# Reading a Helix Against an Armadillo Repeat Protein

The target is a putative armadillo repeat-containing protein 7, and the stretch used here may be only one domain of it. Armadillo repeats are short helical units that stack into an elongated, often curved scaffold.

Target sequence: MFTRKDQLLKRTPKDGIDRKVYLKLLHDEFYESKSLNAKEQVLANLANFAYDPVNYEFIREIGIIDLFLENLQGNNSTIAKYSLGGICNLCLDPENREYIIYNEGIERVMKYLNSSNVEVIADAMTTLQFLITHETRDIICNTDTINKLLHIQKSEDPRLKNLATIFLDDYFQREQVEICKSIYGHFTVTE

The binder is a 65-residue minibinder, and this is where it begins.

Starting binder sequence: SYERDLEWVEENSGFVRDSFRKRWRLELRIQFGSDYDDEIEELMEEVVEETFDAIVERLEELAAQ

Structure prediction before any mutation:
Amino acid sequence: MFTRKDQLLKRTPKDGIDRKVYLKLLHDEFYESKSLNAKEQVLANLANFAYDPVNYEFIREIGIIDLFLENLQGNNSTIAKYSLGGICNLCLDPENREYIIYNEGIERVMKYLNSSNVEVIADAMTTLQFLITHETRDIICNTDTINKLLHIQKSEDPRLKNLATIFLDDYFQREQVEICKSIYGHFTVTE
Amino acid sequence: SYERDLEWVEENSGFVRDSFRKRWRLELRIQFGSDYDDEIEELMEEVVEETFDAIVERLEELAAQ
């Protein structure tokens, strides 16, 4: 929640708060707040600042990537959505992407392919695609991922269907996918 | 400063545009599915330029304050 930071500005001299200082205050408020609603609001605002590449250096220096990654845990769909949104906004930058990957970002995001929340599943798939590099292809683009994408592809939600289809078409060999379809269908239909 | 941010965006405009292009292309492919065609690709390029221009305009406004 920005209320405490806004009240700090009212008490602070008229020069205002520098953008890096403001981002640091938001970061610290997340850890200090005891209100779930305040934590959610702070994450949403931090994710919005991550949209603009001019903020990337401040975001790295303050530790906001770590804050997003740490919150890729548990079953709170709102926290997961904003944390995934923040990572998604950051991960196309090579320096940010390298840091995210080094800190187990792929593994953390992969868990959310099994979420019950449609938006969280969609954000996880989008983020994983953006994390694919020459070095990470084998970690992301494996048989386990194909099986999860094939399951998501059967969703009644058109966004999930299309996103899973795009992911399979763009990043996997057709033959590999067809082999997994044969095995998956065999176990779910004829076993 | 916002003036330095503006210089950075102009010097790195290819990276900024390519990042938004990747995001917008995926979003429009999700929305249109198999209906995604050359006309939607052109719309995607227009939206990328609009996003870039909006960032520049905001930085110009902030730098003028």
């Amino acid at each position: 929640m920005f209320t405490r930071k806004d009240q700090l500005l009212k008490r602070t001299p008229k020069d205002g708060i520098d953008r890096k200082v403001y981002l640091k205050l938001l970061h610290d408020e997340f850890y200090e707040s005891k209100s779930l609603n305040a934590k959610e609001q702070v994450l949403a605002n931090l994710a919005n600042f991550a949209y603009d590449p001019v903020n990337y250096e401040f975001i790295r220096e303050i530790g906001i990537i770590d804050l997003f990654l740490e919150n890729l845990q548990g079953n709170n769909s709102t926290i997961a959505k904003y944390s995934l949104g923040g990572i998604c906004n950051l991960c196309l930058d090579p320096e940010n992407r390298e840091y995210i990957i080094y800190n187990e970002g792929i593994e953390r995001v992969m868990k959310y392919l099994n979420s019950s929340n449609v938006e969280v599943i969609a954000d996880a798939m989008t983020t994983l695609q953006f994390l694919i590099t020459h070095e990470t292809r084998d970690i992301i683009c494996n048989t386990d991922t194909i099986n999860k994408l094939l399951h998501i592809q059967k969703s009644e939600d058109p966004r999930l269907k299309n996103l899973a289809t795009i992911f399979l078409d763009d990043y996997f060999q057709r033959e590999q996918v067809e082999i997994c379809k044969s095995i998956y269908g065999h176990f779910t239909v004829t076993e | 400063s916002y003036e330095r941010d503006l210089e950075w965006v102009e010097e790195n405009s290819g990276f900024v545009r390519d990042s938004f292009r990747k995001r917008w292309r995926l979003e429009l492919r999700i929305q249109f599915g198999s209906d995604y065609d050359d006309e939607i690709e052109e719309l995607m390029e227009e939206v990328v330029e609009e996003t870039f221009d909006a960032i520049v305009e905001r930085l110009e406004e902030l730098a003028a304050q």

## The site and the helix that meets it

The site mixes greasy and charged surface. On the target, Tyr51, Pro53, Val54, Tyr56 and Leu92 form one hydrophobic stretch, while Thr126, Phe130, Leu163 and Ile166 form another. Arg19, Arg159 and Asp170 add charge. The binder meets all this mainly with its first helix.

Structures and outcomes alike are computed: a prediction model's judgement of the interface, not a lab assay, settles every comparison below. Each mutant is compared with the parent, meaning the best design so far, and only a mutant predicted to beat the parent replaces it.

## Asp5, Phe20 and Glu27

Start with D5V/F20V. In the parent, binder Asp5 forms a salt bridge with target Arg19 and packs on Val54, while binder Phe20 packs on Tyr51 and Pro53. How does predicted binding shift, if at all, when both become valine? It shifts sharply downward, and the parent stays. The model no longer places the binder reliably, so new contacts can't be read. Valine cannot carry Asp5's charge and is smaller than Phe20, but the pair doesn't show which loss matters.

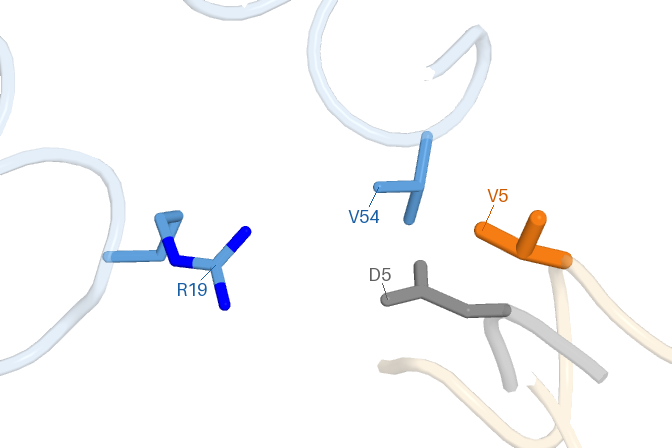
The D5V change near target Arg19 and Val54, with the old side chain in gray, the new one in orange and the target's residues in blue. Here and below, any dashes link polar atoms that lie close in one sampled model; the text follows the consensus of the predictions, so the two can differ.

What about F20L alone, which trades the ring on Tyr51 and Pro53 for a smaller greasy side chain? Better, worse or tie? A predicted tie, so the parent stays. Leu20 has no lasting contact with the target, while binder Phe15 picks up Leu92. That new contact may offset the loss.

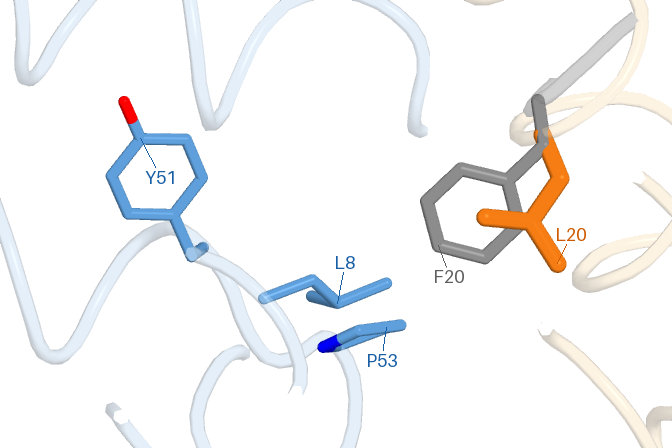
The F20L change beside target Leu8, Tyr51 and Pro53.

Next comes E27K, which reverses the charge of a binder residue that forms a salt bridge with target Arg159. Is the mutant an improvement or a regression? Neither: it is predicted to perform about on par, and the parent stays. Lys27 makes no steady contact. Elsewhere, binder Phe15 gains Pro53 and binder Thr51 gains a hydrogen bond to target Thr3. The original salt bridge seems to contribute little here.

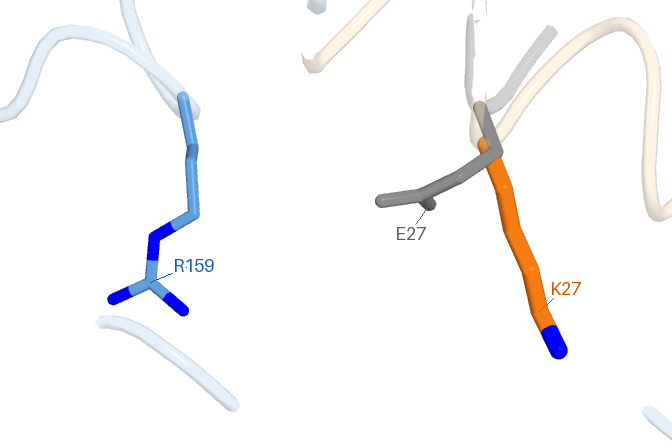
The E27K change facing target Arg159.

## Trp8, Leu26 and Arg23

W8I/L26E alters two greasy contacts. Binder Trp8 packs on Pro53 and Val54, and binder Leu26 sits against Thr126, Phe130, Leu163 and Ile166. Could we order this mutant without worrying about losing binding? No, binding is expected to drop a great deal, and the parent stays. No trustworthy pose emerges. A charged glutamate is a poor match for Leu26's mostly hydrophobic surroundings, though the loss of Trp8 may contribute too.

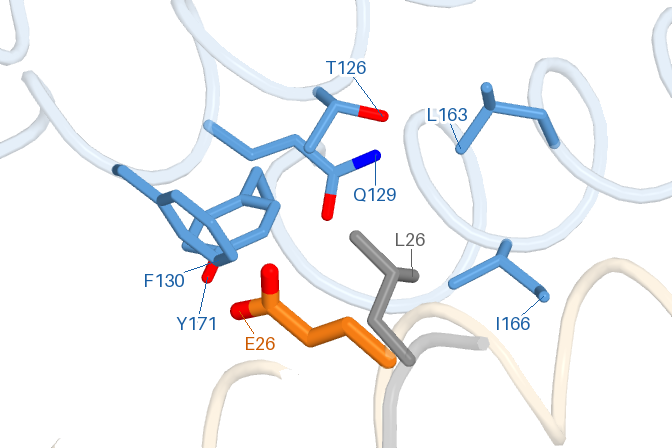
The L26E change laid onto the parent's pose, near target Thr126, Gln129, Phe130, Leu163, Ile166 and Tyr171.

D5T/E27Q removes both acidic side chains that pair with target arginines: Asp5 with Arg19, which also packs on Val54, and Glu27 with Arg159. What consequence does this have for predicted binding? It becomes much weaker, and the parent stays. The model can't settle on a pose. Since E27K alone holds level, suspicion falls on D5T, but the pair cannot prove it.

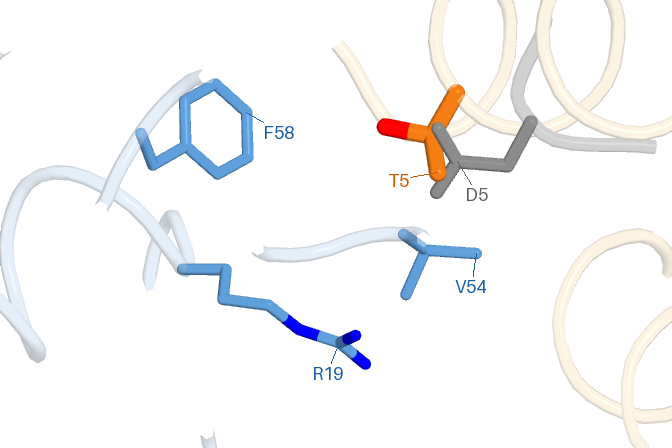
The D5T change from the D5T/E27Q mutant, near target Arg19, Val54 and Phe58.

W8S/R23A trims two large side chains. Trp8 covers Pro53 and Val54. Binder Arg23 hydrogen-bonds to Tyr56 and to the backbone of Asn89, and also packs on Asn89, Leu92 and Phe130. Would this mutant bind more weakly than the parent, or more strongly? Much more weakly, by prediction, so the parent stays. The placement is again unreliable. Both replacements are far smaller, and alanine cannot make Arg23's side-chain hydrogen bonds, but the two effects can't be separated.

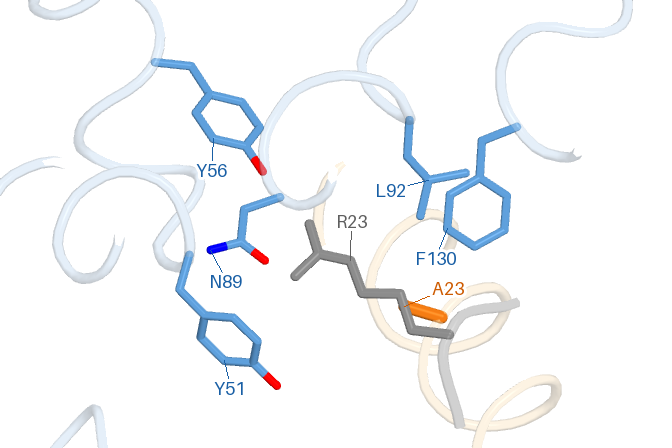
The R23A change near target Tyr51, Tyr56, Asn89, Leu92 and Phe130.

F20L/L26F moves a ring from one position to another: Phe20 gives up its packing on Tyr51 and Pro53, and Leu26, set against Thr126, Phe130, Leu163 and Ile166, becomes phenylalanine. Which way does predicted binding shift, if either? Strongly downward, and the parent stays. The pose is too uncertain to interpret. F20L alone is a tie, so the bulkier Phe26 is the likelier problem, unless the two changes only hurt together.

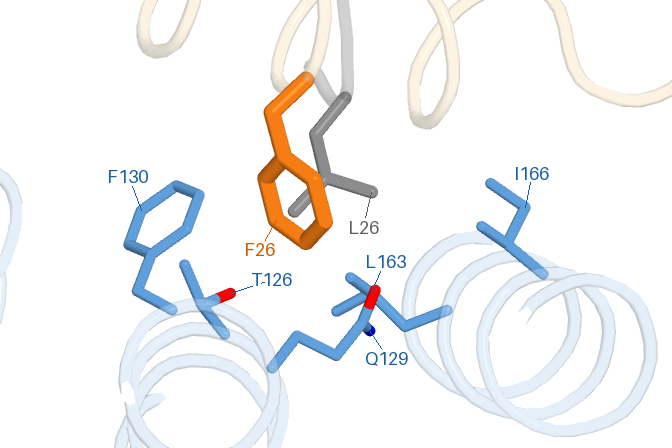
The L26F change near target Thr126, Gln129, Phe130, Leu163 and Ile166.

## From Gly33 back along the helix

Binder Gly33 lies in the loop after the helix and makes only slight contact with target Asn162. How would G33D be tagged: better, worse or tie? Much worse, according to the model, so the parent stays. Asp33 actually packs on Asn162, so the contacts don't explain the loss. The change does add size and charge where there was neither.

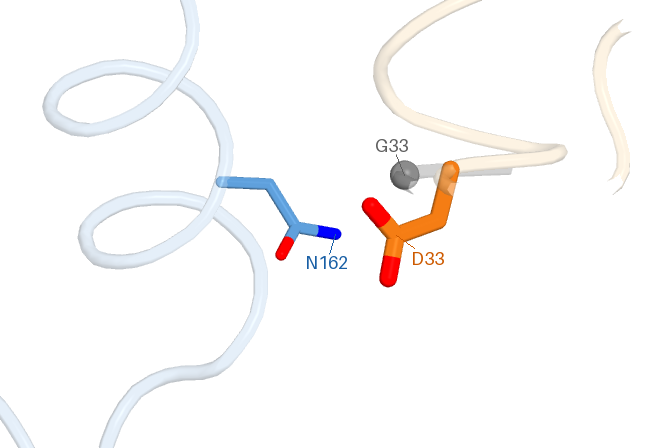
The G33D change beside target Asn162.

D5T on its own isolates the position that pairs with Arg19 and packs on Val54. Is it an improvement or a regression? A large predicted regression, and the parent stays. Thr5 still packs on Val54 but loses the salt bridge, and the whole pose shifts: binder Arg23 gains Tyr51 and loses Phe130. Threonine appears to suit this spot poorly, though the contacts don't say whether charge, shape or the shift matters most.

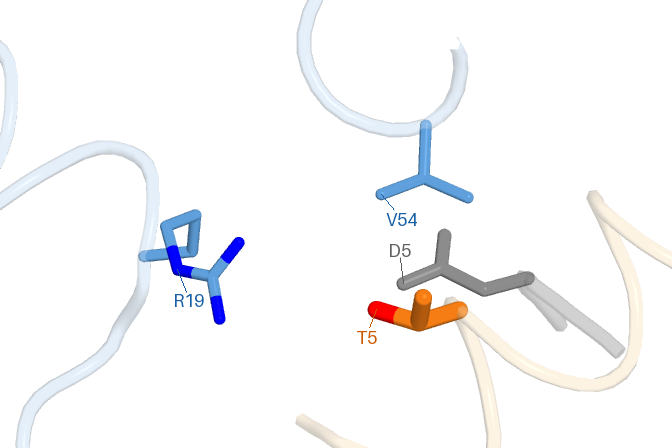
The D5T change, made alone, near target Arg19 and Val54.

F20I/K22M changes Phe20, which packs on Tyr51 and Pro53, and binder Lys22, which packs on Leu92. Is it safe to order if we want to keep binding? No, a large drop is predicted, and the parent stays. With no dependable pose, there are no new contacts to weigh. The mutant loses both a ring and a positive charge, and nothing here separates them.

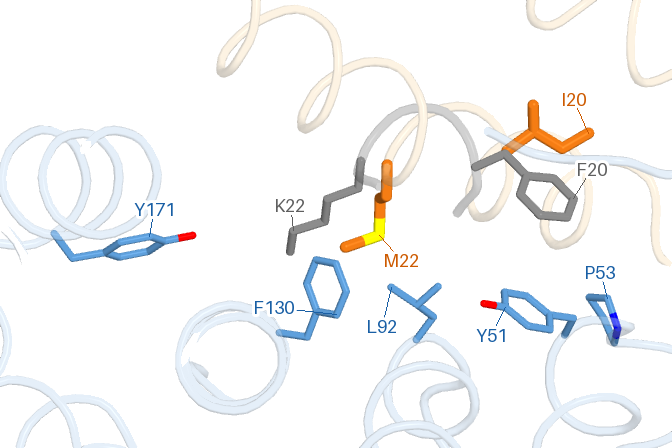
The K22M and F20I changes near target Tyr51, Pro53, Leu92, Phe130 and Tyr171.

Binder Ile30 packs on Arg159 and Leu163, and its backbone hydrogen-bonds to Asn162. What does I30V, a trim of a single carbon, do to predicted binding? It makes it stronger, and V30 is carried forward into a new parent. The listed contacts are identical, so they don't explain the gain. A slightly smaller side chain may simply fit better.

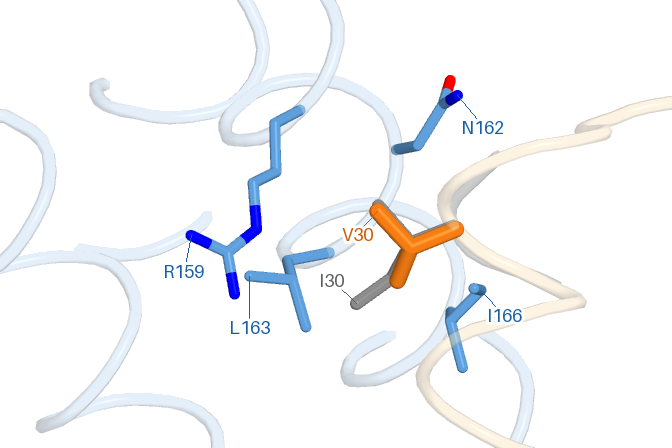
The I30V change near target Arg159, Asn162, Leu163 and Ile166.

## Val19, Phe15 and the Pro53–Leu92 surface

S19V/F32Y changes binder Ser19, which only grazes Leu92, and binder Phe32, which has no steady contact. Would the mutant bind more weakly than the parent, or more strongly? More strongly, by prediction, so both changes are carried forward. Val19 now packs on Pro53 and Leu92, while Tyr32 still touches nothing steadily. Arg23 gains packing on Tyr51 and a hydrogen bond to its backbone, as Arg23 and Lys22 both let go of Phe130. Greasy valine suits this greasy surface, though F32Y may share in the gain.

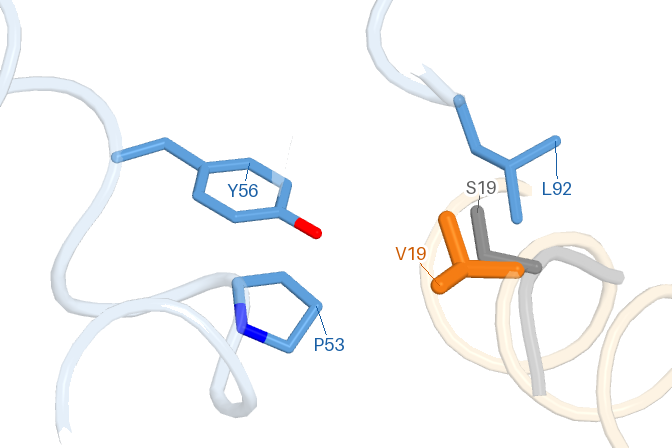
The S19V change near target Pro53, Tyr56 and Leu92.

D18E/Q31E alters two binder residues that have no steady contact with the target. Does predicted binding shift? Not noticeably, and the parent stays. Neither new side chain finds a partner, which fits the result.

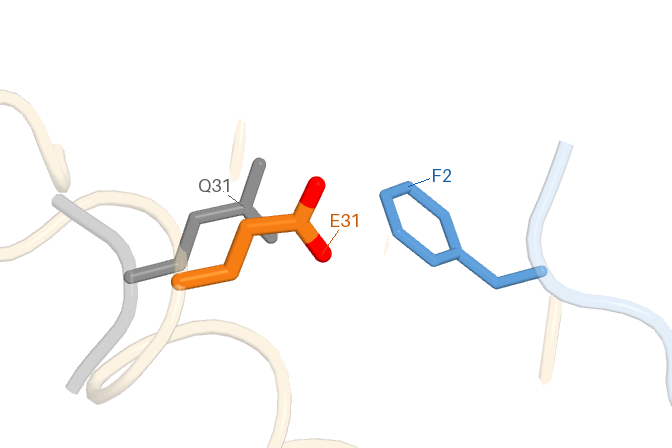
The Q31E change near target Phe2.

In Y2E/F15I, binder Tyr2 brushes Thr12, Pro13 and Arg19, and binder Phe15 packs on Tyr56 and Asp93. Better, worse or tie? Worse, the model predicts, and the parent stays. Glu2 finds no steady contact and Ile15 only skims Asp93. The pose shifts, and binder Arg4 gains a salt bridge with Glu57 and packing on Phe58. Losing the Phe15 ring may hurt, but Y2E is a possible cause too.

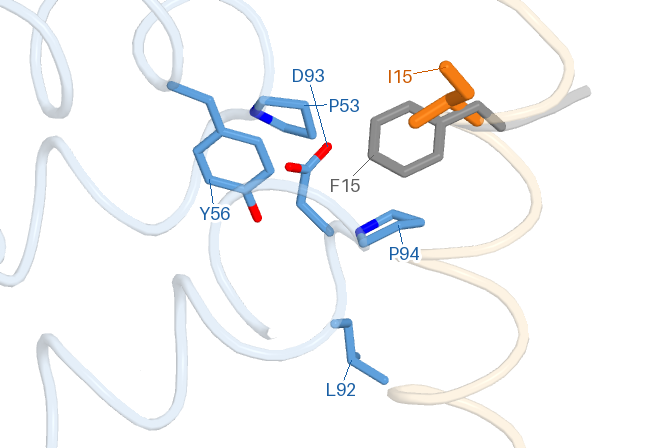
The F15I change near target Pro53, Tyr56, Leu92, Asp93 and Pro94.

V19S/V30I restores the starting residues at two positions: Val19, packed on Pro53 and Leu92, and Val30, packed on Arg159 and Leu163 with its backbone bonded to Asn162. An improvement or a regression? A large predicted regression, so both valines stay. Ser19 barely reaches Leu92, Ile30 repeats Val30's contacts, and binder Trp24 gains Met1. The lost greasy packing at 19 is a plausible cause, with Ile30 perhaps adding to it.

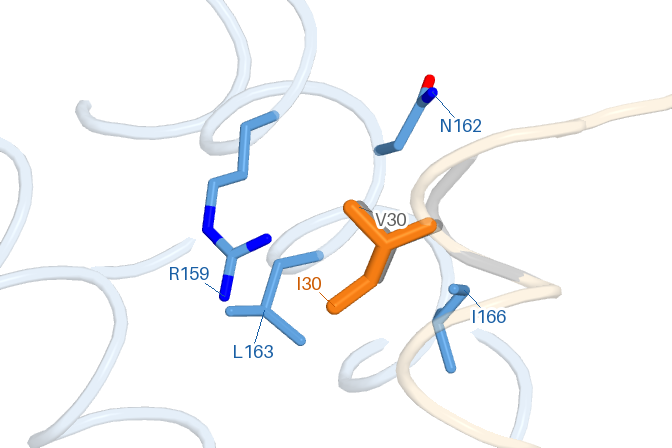
The V30I change near target Arg159, Asn162, Leu163 and Ile166.

## Asp5, Arg23 and Glu27 in the newer parent

D5N/A54Q removes the charge from Asp5, which pairs with Arg19 and packs on Val54, and alters binder Ala54, which has no steady contact. Can we order it without fear of losing binding? Yes, binding is expected to hold about steady, though the parent stays. Asn5 packs on Val54 and Phe58, Gln54 stays idle, and binder Tyr2 hydrogen-bonds to the backbone of Ile17. Asparagine is close to aspartate in size and still polar, which may be enough here.

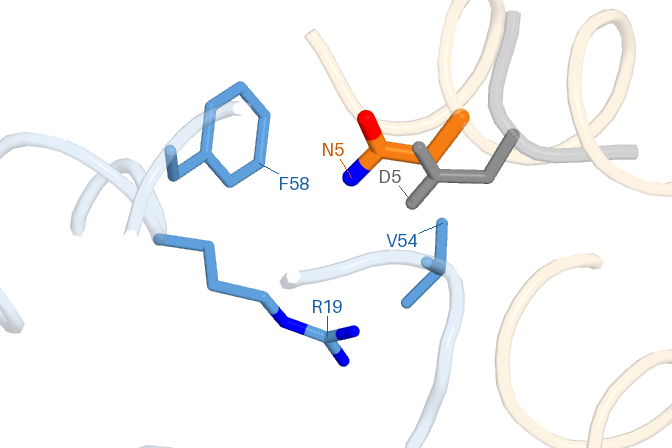
The D5N change near target Arg19, Val54 and Phe58.

F15N/R23L replaces Phe15, which packs on Tyr56 and Asp93, and Arg23, which packs on Tyr51 and hydrogen-bonds to Tyr56 and to the backbones of Tyr51 and Asn89. What happens to predicted binding? It becomes far weaker, and the parent stays. Asn15 finds nothing steady. Leu23 packs on Phe2 and Leu92 but cannot replace Arg23's side-chain hydrogen bonds. Asp5 also loses Val54, Phe20 loses Tyr51, and Lys22 ends up near the like-charged Arg97. Either change could be responsible.

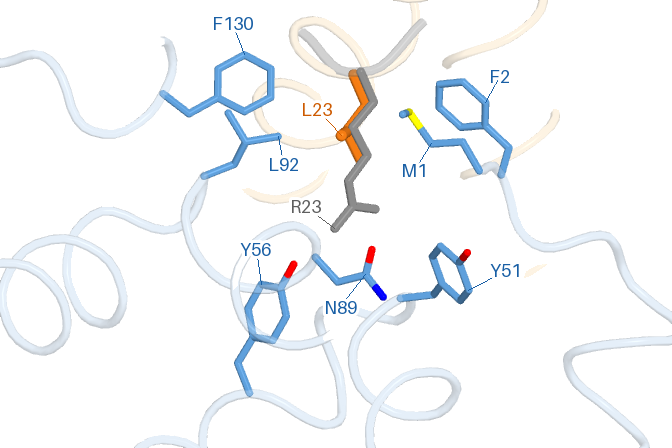
The R23L change near target Met1, Phe2, Tyr51, Tyr56, Asn89, Leu92 and Phe130.

E27L/L62A changes Glu27, which in this parent barely meets Arg159, and binder Leu62, which has no steady contact. Weaker or stronger than the parent? Probably neither; the prediction is roughly equal, and the parent stays. Neither new residue makes steady contact, so there is little to lose.

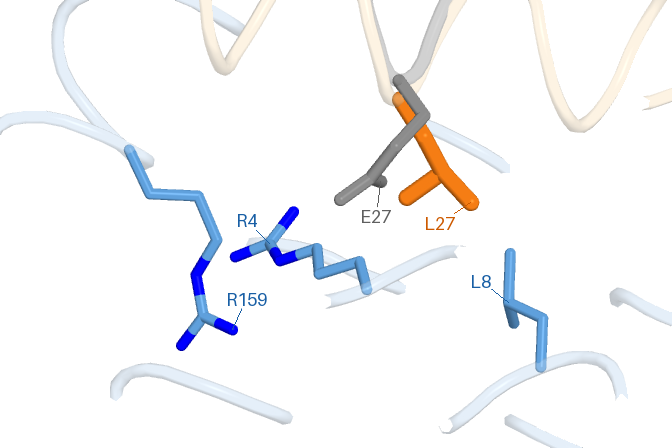
The E27L change near binder Arg4 and target Leu8 and Arg159.

## The design that comes out on top

The best design overall is the mutant that added S19V/F32Y to I30V. It is predicted to be far better than the start, with a confidently modelled interface.

Final binder sequence: SYERDLEWVEENSGFVRDVFRKRWRLELRVQYGSDYDDEIEELMEEVVEETFDAIVERLEELAAQ

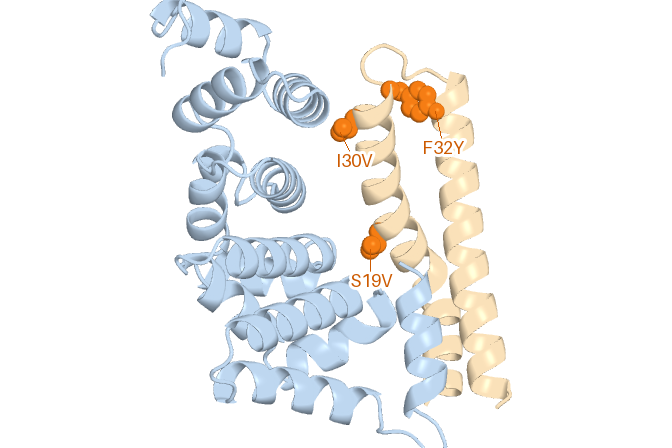
The whole final complex, with the target in pale blue, the binder in pale orange and the side chains that differ from the start as orange spheres.

## What this target wants from a binder

The predictions favor one helix that presents greasy side chains to two greasy patches, with polar groups at chosen points.

Against Pro53 and Leu92, they favor valine over serine at position 19, although each test there included a second change. At position 30, valine beats isoleucine when tested alone. Leucine looks best kept at 26: glutamate and phenylalanine both appear in much weaker mutants, though never alone. Trp8 is likewise worth keeping, with the same doubt.

Position 15 seems to want its aromatic ring, and position 23 an arginine that can both pack and hydrogen-bond, but every test of either came in a pair. Phe20 is more forgiving, since leucine alone ties; valine and isoleucine appear only in failing pairs.

Position 5 favors a polar side chain like aspartate. Asparagine holds level alongside A54Q in the newer parent, while threonine alone costs a lot in the earlier one, so the salt bridge to Arg19 may not be essential. Glu27 looks free to change, since lysine alone and leucine in a pair both hold level.

What to avoid, by these predictions, is aspartate at Gly33, threonine at 5, and, more tentatively, charge or extra bulk at 26. A new contact is no guarantee either: G33D gains one and still falls far behind.